Antibody mutations at the surface of a TfoX family protein

A phenylalanine in a loop, the second of an adjacent pair and followed by two glycines, was the most distinctive residue of the site considered here. The target was a TfoX family protein from Alphaproteobacteria, possibly a single domain of it, and the binder was an antibody Fv. All structures and outcomes came from computational prediction, and none was confirmed by experiment.

Target sequence: MRRSQDFFEIDLATARKPDFVDFLEAEFNRLVKVETLRFFGGWQFRAAGKQFAILMRDVLYFIADPAMRAELEAAGSQPFSYHKDGRLVVVGRYFSAPDDVMDDIDKLHHWTARAINIS

Starting Fv: VH: EVQLVQSGAEVKKPGDSLKISCKGSGYTFEDYMIGWVRQKPGKGLEWMGIISTLFGLERYSPSSLGQVSISVDKSISTAYLQWSSLKASDTAMYYCARIEERESDGGSSLVFEYWGQGTLVTVSS VL: QSVLTQPPSVSAAPGQKVTISCSGSNSNIGSQGVSWYQQLPETAPKLLIYENNKRPSGIPDRFSGSKSGTSATLGITGLQTGDEADYYCGTLDDSLNIYVFGTGTKVTVL

The two are predicted to dock like this:
Amino acid sequence: MRRSQDFFEIDLATARKPDFVDFLEAEFNRLVKVETLRFFGGWQFRAAGKQFAILMRDVLYFIADPAMRAELEAAGSQPFSYHKDGRLVVVGRYFSAPDDVMDDIDKLHHWTARAINIS
Amino acid sequence: EVQLVQSGAEVKKPGDSLKISCKGSGYTFEDYMIGWVRQKPGKGLEWMGIISTLFGLERYSPSSLGQVSISVDKSISTAYLQWSSLKASDTAMYYCARIEERESDGGSSLVFEYWGQGTLVTVSS
Amino acid sequence: QSVLTQPPSVSAAPGQKVTISCSGSNSNIGSQGVSWYQQLPETAPKLLIYENNKRPSGIPDRFSGSKSGTSATLGITGLQTGDEADYYCGTLDDSLNIYVFGTGTKVTVL
């Protein structure tokens, strides 16, 4: 059975920090000073005390206002969602990074700067 | 100027229902967990449970499981603690606290940094 | 163990040092970060120490924390009458997936 951090049970005990989190932290720090913290079974990233991104189940999401959301949707991004009691719950302030950010660091930095500016 | 403001004191009878509240301000409510802690007269602090404010997922202490419900209303930055049927043994001070999850020496640490003022609940016949 | 045991009380004269122990197990203090809270009479608790030995802004350095094995210690030097309070340790328990407060210690200034 998988631990609660994946779906419906809070896992209060720590999980080891993944190498991917270290990578994202390093790339984000090229732009501004970033704090990396745990976040409900995943990870969050803050700049100047304001959250701009989360990593949940190995997917990077940016905080997006309505204008940024429209651009992300056009790029194929999806809102953060999970299932609870057989229903899909959507958390629309978080949108997935476009698929190509992992192949193009300049694109990763572009969207990161956009999300930081919103916060 | 982080603040947690709790609802006022309650005087109840056994069998009554009750819902008390904890309103957060001065921060992004969905970024932090909220925990509930009780303190019976003359006794120590007892952790009751915690809720993920973003997902509405809760975890209870063994003594609180099935006895009380923790919930949130994100639209008004408010957490709740609710009983369907109070007992005299529920007489206590109830605190809410904002919780930040941190790492410490390869393990986890929950930090109850900001506390509400407390809600005194008195249950007597 | 799922209980964090503290001495019920400690006392000392003004200016002296007191230490407060918090005894746990491998599933809590031995593997997880420890916090300490001060509760002055008739007030809400206040964070005093987090991550074993760190002080939040505004907490003077005469308050210190440490841990060794499955035991944590809060130290208070230069004891003042304003330090009369109840003190609680707290940490996660990995085996039960819960948070636990210690039994509490009353500090009395003689």
């Amino acid at each position: 059975m998988r631990r609660s951090q994946d779906f419906f049970e809070i896992d209060l005990a720590t999980a080891r920090k993944p190498d991917f989190v270290d990578f994202l932290e390093a790339e984000f720090n090229r732009l501004v000073k970033v704090e990396t913290l745990r976040f409900f079974g995943g990870w969050q990233f803050r700049a100047a005390g304001k959250q701009f991104a989360i990593l949940m189940r190995d997917v990077l999401y940016f905080i997006a206002d309505p204008a940024m959301r429209a651009e992300l949707e056009a790029a194929g991004s999806q809102p953060f969602s999970y299932h609870k009691d057989g229903r899909l719950v959507v958390v629309g302030r978080y949108f997935s990074a476009p698929d190509d950010v992992m192949d193009d660091i300049d694109k990763l930095h572009h969207w990161t700067a956009r999300a930081i500016n919103i916060s | 100027e982080v603040q947690l403001v709790q609802s006022g004191a309650e005087v109840k009878k056994p069998g009554d229902s009750l819902k008390i509240s904890c309103k957060g301000s001065g921060y992004t409510f969905e970024d932090y967990m909220i925990g509930w802690v009780r303190q019976k007269p003359g006794k120590g602090l007892e952790w009751m449970g915690i809720i993920s404010t973003l997902f509405g997922l809760e975890r209870y202490s063994p003594s609180s499981l099935g006895q009380v419900s923790i919930s949130v209303d994100k639209s008004i930055s408010t957490a709740y603690l609710q009983w369907s049927s109070l007992k005299a043994s529920d007489t206590a001070m109830y605190y809410c606290a904002r919780i930040e999850e941190r790492e410490s020496d390869g393990g986890s640490s929950l930090v109850f940094e900001y506390w509400g003022q407390g809600t005194l609940v008195t249950v007597s016949s | 163990q799922s209980v964090l045991t503290q001495p019920p009380s400690v006392s000392a004269a003004p200016g002296q040092k007191v230490t407060i122990s918090c005894s746990g197990s491998n599933s809590n203090i031995g593997s997880q970060g420890v916090s300490w809270y001060q509760q002055l009479p008739e007030t809400a608790p206040k964070l005093l120490i987090y991550e074993n030995n760190k002080r939040p802004s505004g907490i003077p350095d005469r308050f210190s924390g440490s841990k060794s094995g499955t035991s944590a210690t809060l130290g208070i030097t230069g004891l003042q009458t304003g330090d009369e309070a109840d003190y609680y340790c707290g940490t996660l328990d990995d085996s039960l997936n819960i948070y636990v407060f210690g039994t509490g210690t009353k500090v009395t200034v003689l």

Antibody residues carry the prefix H: (heavy) or L: (light) and are numbered sequentially along each chain, while target residues have no prefix. Each variant was compared with the reference, the best design up to that point.

(1) Mutating H:Asp31 to Glu and H:Glu100 to Leu gave a far better predicted binder, which became the reference. The starting Fv had no reliable placement on the target. Now H:Glu31, in CDR-H1, formed salt bridges with Arg46 and Arg93 and lay against Gln51, while H:Leu100, in CDR-H3, met Leu37. Longer acidic reach and a hydrophobic pairing could both have helped, but their contributions were not separated.

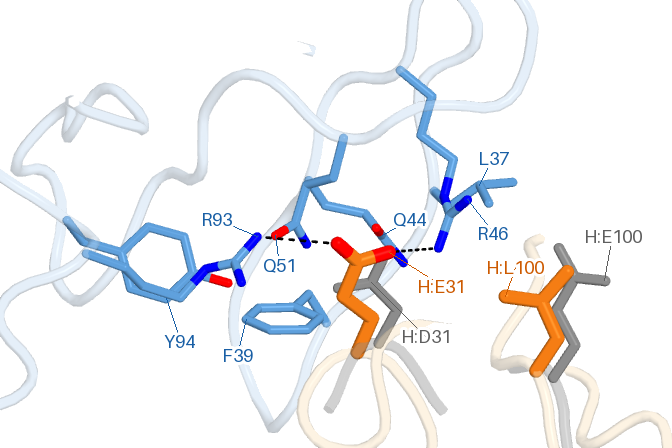
H:Asp31 to Glu and H:Glu100 to Leu near Leu37, Arg46, Gln51 and Arg93, with old side chains in gray, new ones in orange and target residues in blue. The close-ups each come from a single predicted structure, whose polar contacts are dashed; the discussion ignores those that don't recur across predictions.

(2) H:Leu54 to Phe, in CDR-H2, made a poorer predicted binder. The leucine had rested against Phe39, Phe40 and Val91, with a backbone hydrogen bond to Tyr82. Phenylalanine kept these contacts and added Phe80 and Tyr94. More contact was thus no advantage, perhaps because the ring crowded a space that leucine already filled.

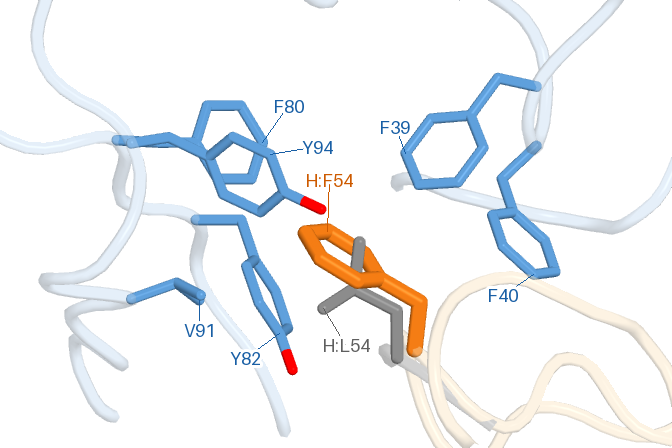
H:Leu54 to Phe among Phe39, Phe40, Phe80, Tyr82, Val91 and Tyr94.

(3) With L:Tyr99 changed to Phe, predicted binding was about the same, and the reference stood. This CDR-L3 tyrosine had no consistent target contact, and phenylalanine only grazed Leu12, so the hydroxyl seemed dispensable. Elsewhere, L:Gln32 lost its hydrogen bond to Thr14.

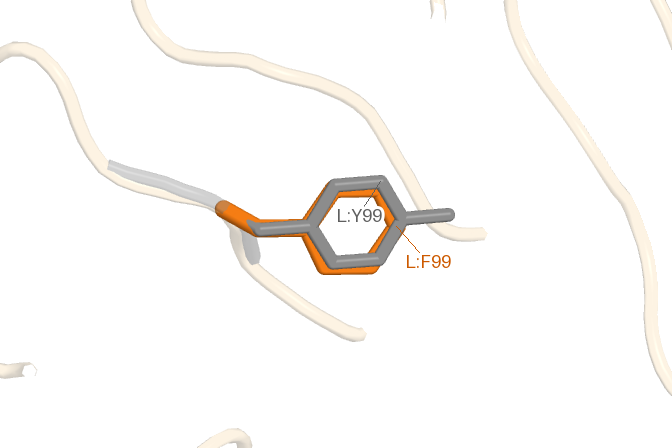
L:Tyr99 to Phe, with no target residue near enough to be drawn.

(4) H:Phe55 to Lys together with H:Leu57 to Tyr yielded a far poorer predicted binder, which the model could no longer place with confidence. In the reference, H:Phe55 had nestled among Phe40, Met56, Phe80 and Tyr82, its backbone hydrogen-bonded to Lys84, and H:Leu57 had touched Phe8 and Ile10. Putting a charge into that largely aromatic cluster was a plausible cause, although the tyrosine may have shared the blame.

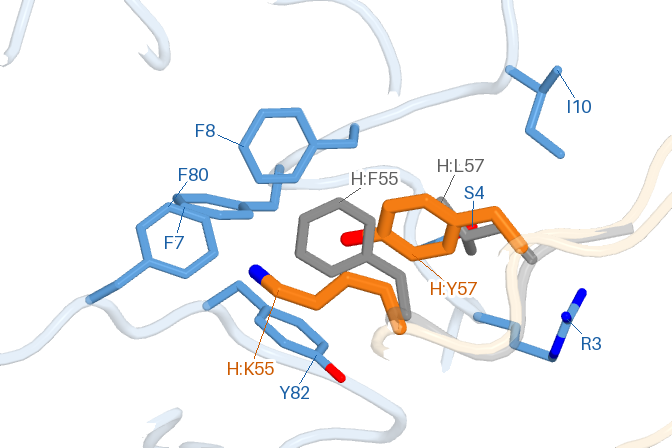
H:Phe55 to Lys and H:Leu57 to Tyr laid onto the earlier design's pose, near Phe8, Ile10, Phe80 and Tyr82.

(5) Replacing H:Arg102 with Lys in CDR-H3 left an equivalent predicted binder, and arginine was retained. Both side chains formed a salt bridge with Glu35 and lay along Leu37. In this background, either long, positively charged residue appeared to serve.

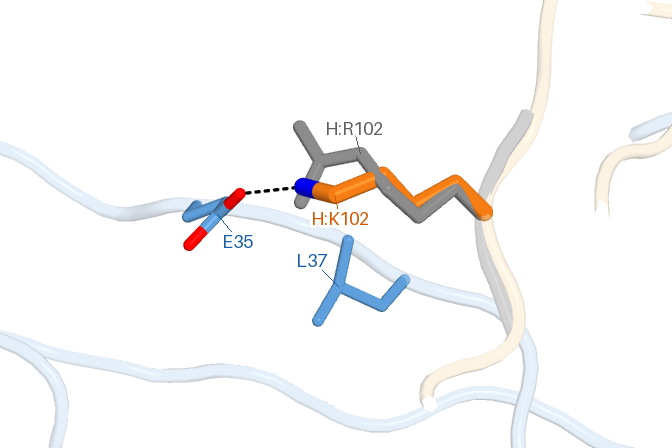
H:Arg102 to Lys beside Glu35 and Leu37.

(6) The mutation of H:Glu103 to Tyr produced a better predicted binder and was carried forward. Glutamate had touched only Trp43, whereas tyrosine also reached Thr14, Lys17 and Arg38. A broad ring probably suited the tryptophan and the long aliphatic stems of the basic residues. H:Glu101 also gained contact with Phe39, and L:Asn97 bonded to the Ile10 backbone, though the hydrogen bond from L:Gln32 to Thr14 was lost.

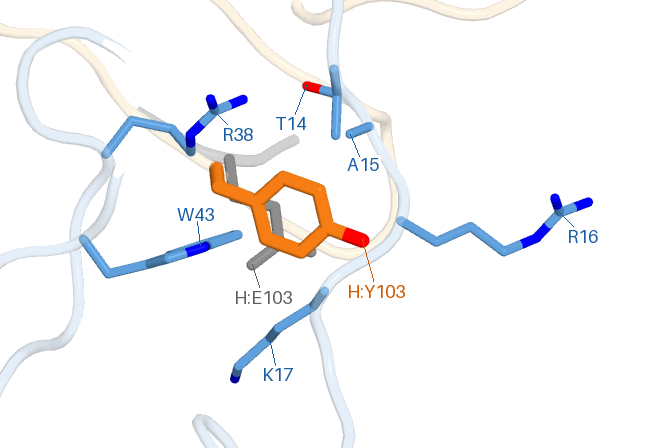
H:Glu103 to Tyr near Thr14, Lys17, Arg38 and Trp43.

(7) The variant combining H:Glu30 to Gln with H:Ser108 to Glu was a poorer predicted binder. Position H:30 made only glancing contacts, around Phe39, Phe40 and Arg93, with either side chain. H:Ser108 had skimmed Leu12 to Thr14 and Arg38, and the glutamate replacing it formed a salt bridge with Arg38. However, H:Tyr103 left Thr14 and L:Asn97 lost its bond to Ile10. Those losses, or the missing charge at H:30, may have outweighed the new bridge.

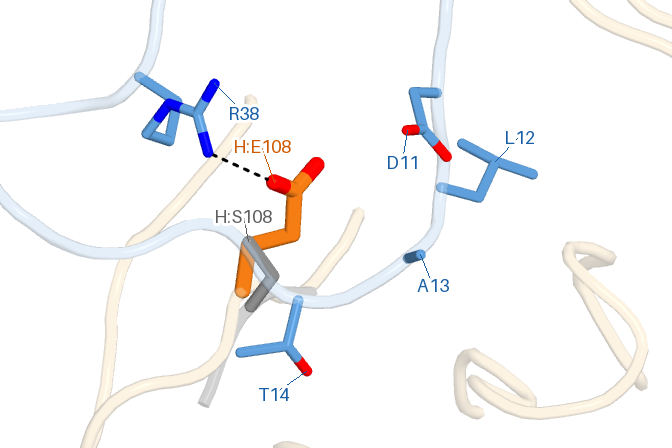
H:Ser108 to Glu near Leu12, Ala13, Thr14 and Arg38.

(8) Shortening H:Glu30 to Asp gave a better predicted binder, the new reference. Where glutamate had only brushed Phe39, Phe40, Val91 and Arg93, aspartate formed a salt bridge with Arg93. The gain came even though H:Glu31 gave up both its salt bridges and H:Glu101 lost contact with Phe39, suggesting that the shorter side chain held its carboxylate in a more favorable place.

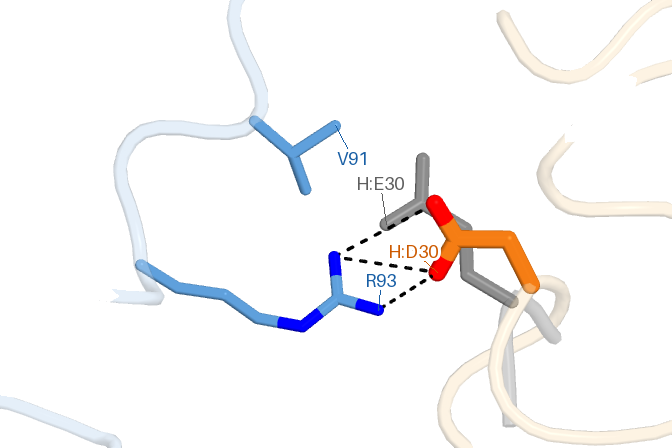
H:Glu30 to Asp next to Val91 and Arg93.

(9) H:Arg102 to Lys, made again in the reference that now carried H:Asp30 and H:Tyr103, resulted in a poorer predicted binder. Lysine still bridged to Glu35 and touched Leu37, so the contacts did not explain the decline. The same conservative exchange could apparently be harmless in one background and costly in another.

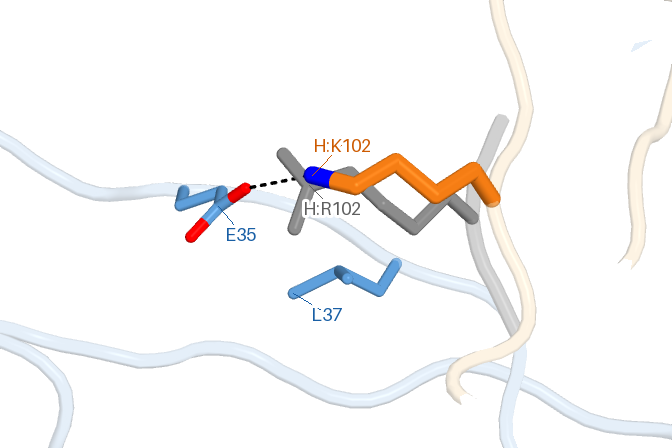
H:Arg102 to Lys with Glu35 and Leu37.

(10) L:Asp94 to Ala, in CDR-L3, made neither a better nor a poorer predicted binder and was not kept. Contact with Ala13 became slight, and H:Tyr103 lost a hydrogen bond to the Lys17 backbone. The aspartate side chain seemed to contribute little at this stage.

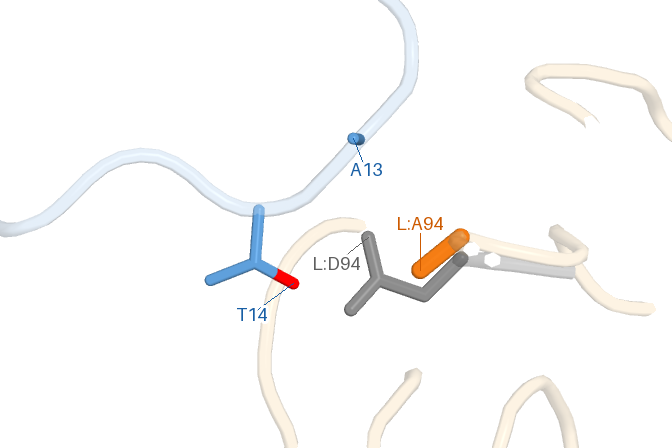
L:Asp94 to Ala beside Ala13 and Thr14.

(11) Changing H:Met33 to Ala and H:Leu57 to Lys created a far better predicted binder, and both mutations entered the reference. The methionine had leaned on Phe40, while alanine only lightly met Phe40 and Ile10. The leucine had by now been lying against Arg2, and lysine instead hydrogen-bonded to the Gln5 backbone. H:Glu101 gained a backbone-to-backbone hydrogen bond with Arg38, and L:Asp94 bonded to the Thr14 backbone. Removing bulk may have let the loops settle closer, and lysine may have suited the polar N-terminal segment, but neither mutation was tested alone.

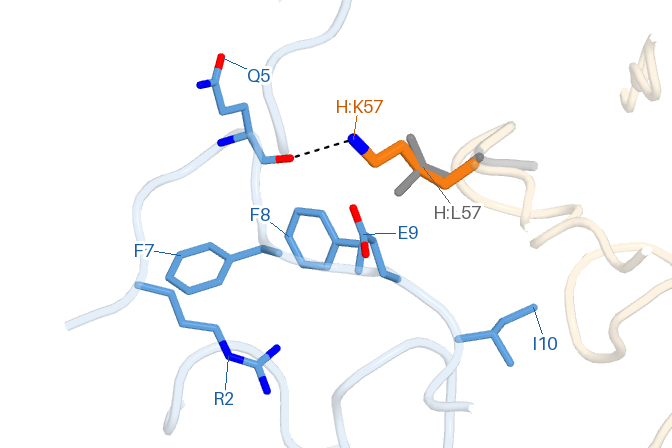
H:Leu57 to Lys near Arg2, Gln5, Phe8, Glu9 and Ile10.

(12) A poorer predicted binder followed from H:Ser52 to Asn. The serine, in CDR-H2, had touched both Ile10 and Phe40, but asparagine retained only Phe40. The larger polar amide probably fitted less well between these hydrophobic residues.

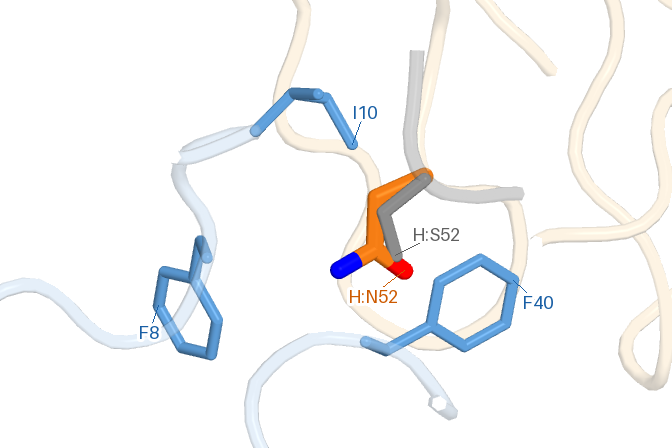
H:Ser52 to Asn near Phe8, Ile10 and Phe40.

(13) When H:Leu100 was mutated to Tyr, the result was a poorer predicted binder. Both residues contacted Leu37, but H:Tyr32 lost its packing against Arg46. New salt bridges from H:Glu31 to Arg46 and from H:Arg59 to Glu9, and a contact between H:Lys57 and Glu9, did not compensate. The bulkier ring may have disturbed its neighbors without finding another partner of its own.

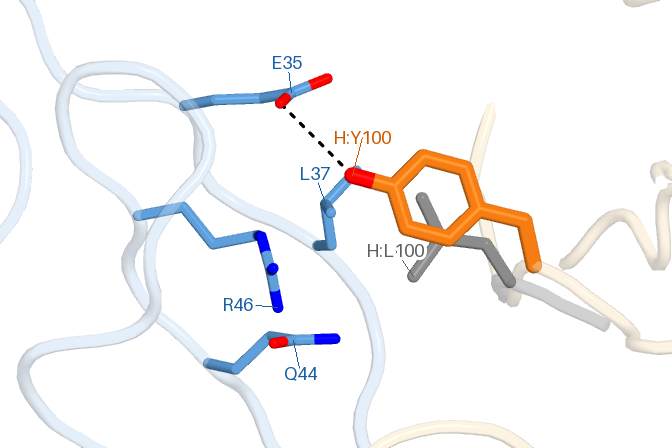
H:Leu100 to Tyr near Glu35, Leu37, Gln44 and Arg46.

(14) H:Glu101 to Leu, in CDR-H3, gave a poorer predicted binder. Leucine preserved the contact and backbone pairing with Arg38, but lost the contact with Ile10 and the hydrogen bond to the Phe40 backbone, which a hydrocarbon side chain cannot make. That polar link seemed to matter more than the gains elsewhere, where H:Ala33 met Phe40, H:Lys57 met Phe8 and H:Ser108 bonded to Arg38.

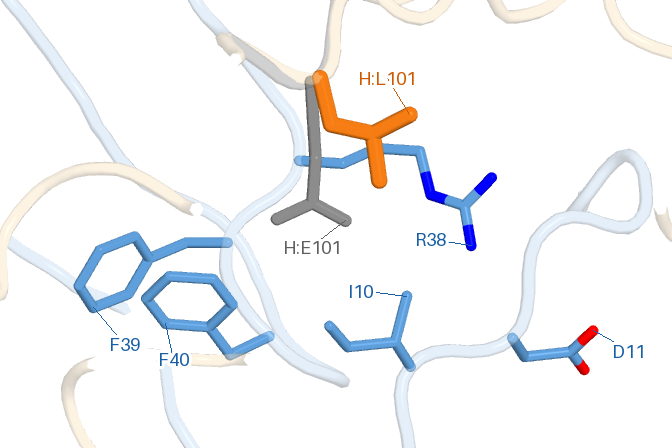
H:Glu101 to Leu near Ile10, Arg38, Phe39 and Phe40.

(15) Trimming L:Gln32 to Ala, in CDR-L1, left a comparable predicted binder, and the reference was unchanged. The hydrogen bond to Thr14 gave way to a faint contact. Meanwhile H:Ser108 moved against Thr14, H:Lys57 reached Phe8 and H:Arg59 bridged to Glu9. The lost bond was presumably either minor or offset by these contacts.

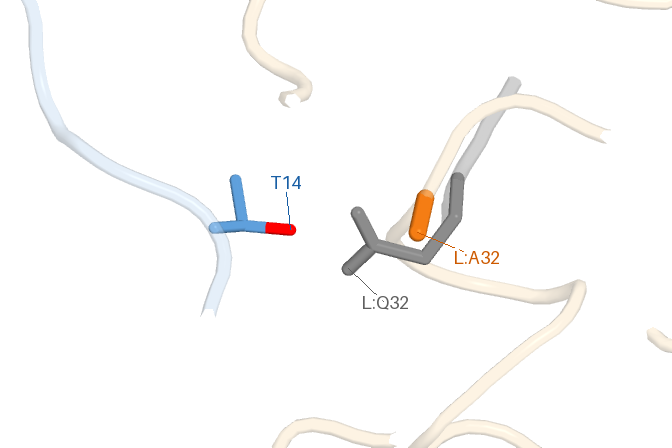
L:Gln32 to Ala beside Thr14.

(16) H:Asp30 to Gln paired with H:Ser108 to Tyr made a poorer predicted binder. Neutral glutamine lost the salt bridge to Arg93, which passed to H:Glu31. Tyrosine lay against Arg38, whereas serine had grazed Ala13 to Ala15. Although H:Ala33 gained contact with Phe40, the backbone bonds from H:Arg59 to Ile10 and from H:Glu101 to Arg38 disappeared, as did the contact of L:Asp94 with Ala13. Either the lost charge or the added bulk could have been responsible.

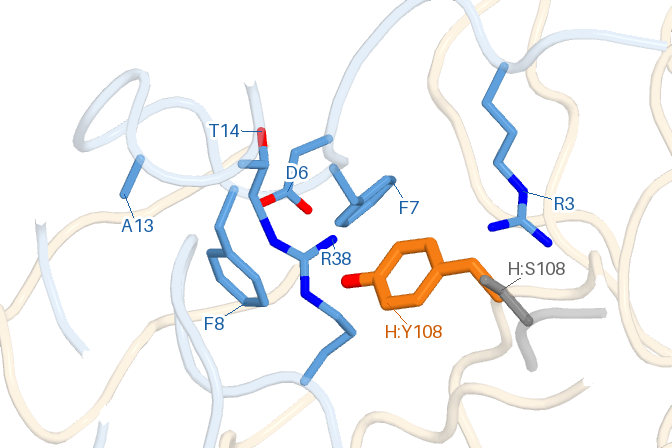
H:Ser108 to Tyr near Ala13, Thr14 and Arg38.

The best design overall was variant 11, a far better predicted binder than the starting Fv, with a confidently modelled interface. Its mutated positions were H:Asp30, H:Glu31, H:Ala33, H:Lys57, H:Leu100 and H:Tyr103.

Final Fv: VH: EVQLVQSGAEVKKPGDSLKISCKGSGYTFDEYAIGWVRQKPGKGLEWMGIISTLFGKERYSPSSLGQVSISVDKSISTAYLQWSSLKASDTAMYYCARILERYSDGGSSLVFEYWGQGTLVTVSS VL: QSVLTQPPSVSAAPGQKVTISCSGSNSNIGSQGVSWYQQLPETAPKLLIYENNKRPSGIPDRFSGSKSGTSATLGITGLQTGDEADYYCGTLDDSLNIYVFGTGTKVTVL

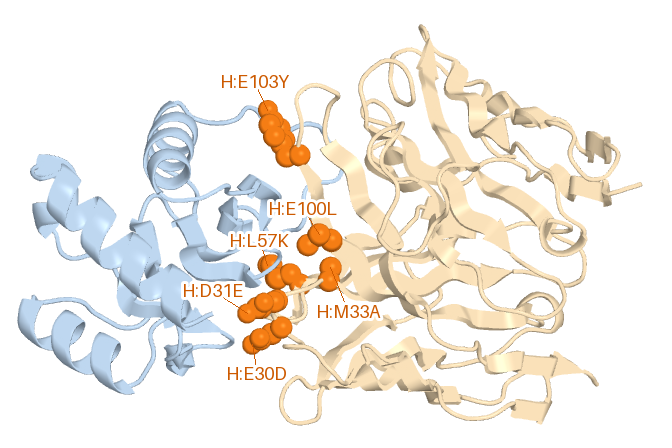
The final complex, with the target in pale blue, the binder in pale orange and the side chains that differ from the start as orange spheres.

The predictions favored a binder that met the hydrophobic patch around Phe40 with closely fitted CDR-H2 residues: a small serine at H:52 beside Ile10, leucine at H:54 against Phe39 and Val91, and phenylalanine at H:55 among Met56, Phe80 and Tyr82. Along the neighboring strands and loop, they favored a CDR-H3 with leucine at H:100 for Leu37, glutamate at H:101 for the Phe40 backbone, arginine at H:102 for Glu35 and tyrosine at H:103 for Trp43 and Lys17. Arg93 was best served by a short acid at H:30. Glutamate at H:31 was supported only together with H:Leu100, and alanine at H:33 and lysine at H:57 likewise only as a pair. The light-chain positions tested, L:32, L:94 and L:99, tolerated smaller side chains.

The predictions argued against added bulk at H:52, H:54 and H:100, and against a nonpolar residue at H:101. Less certainly, because they were tested only in pairs, they disfavored lysine at H:55, tyrosine at H:57, glutamine at H:30 and larger residues at H:108. Extra contacts or salt bridges were not enough on their own, and the preferred side chains appeared to be those that fitted the space and left the backbone hydrogen bonds intact.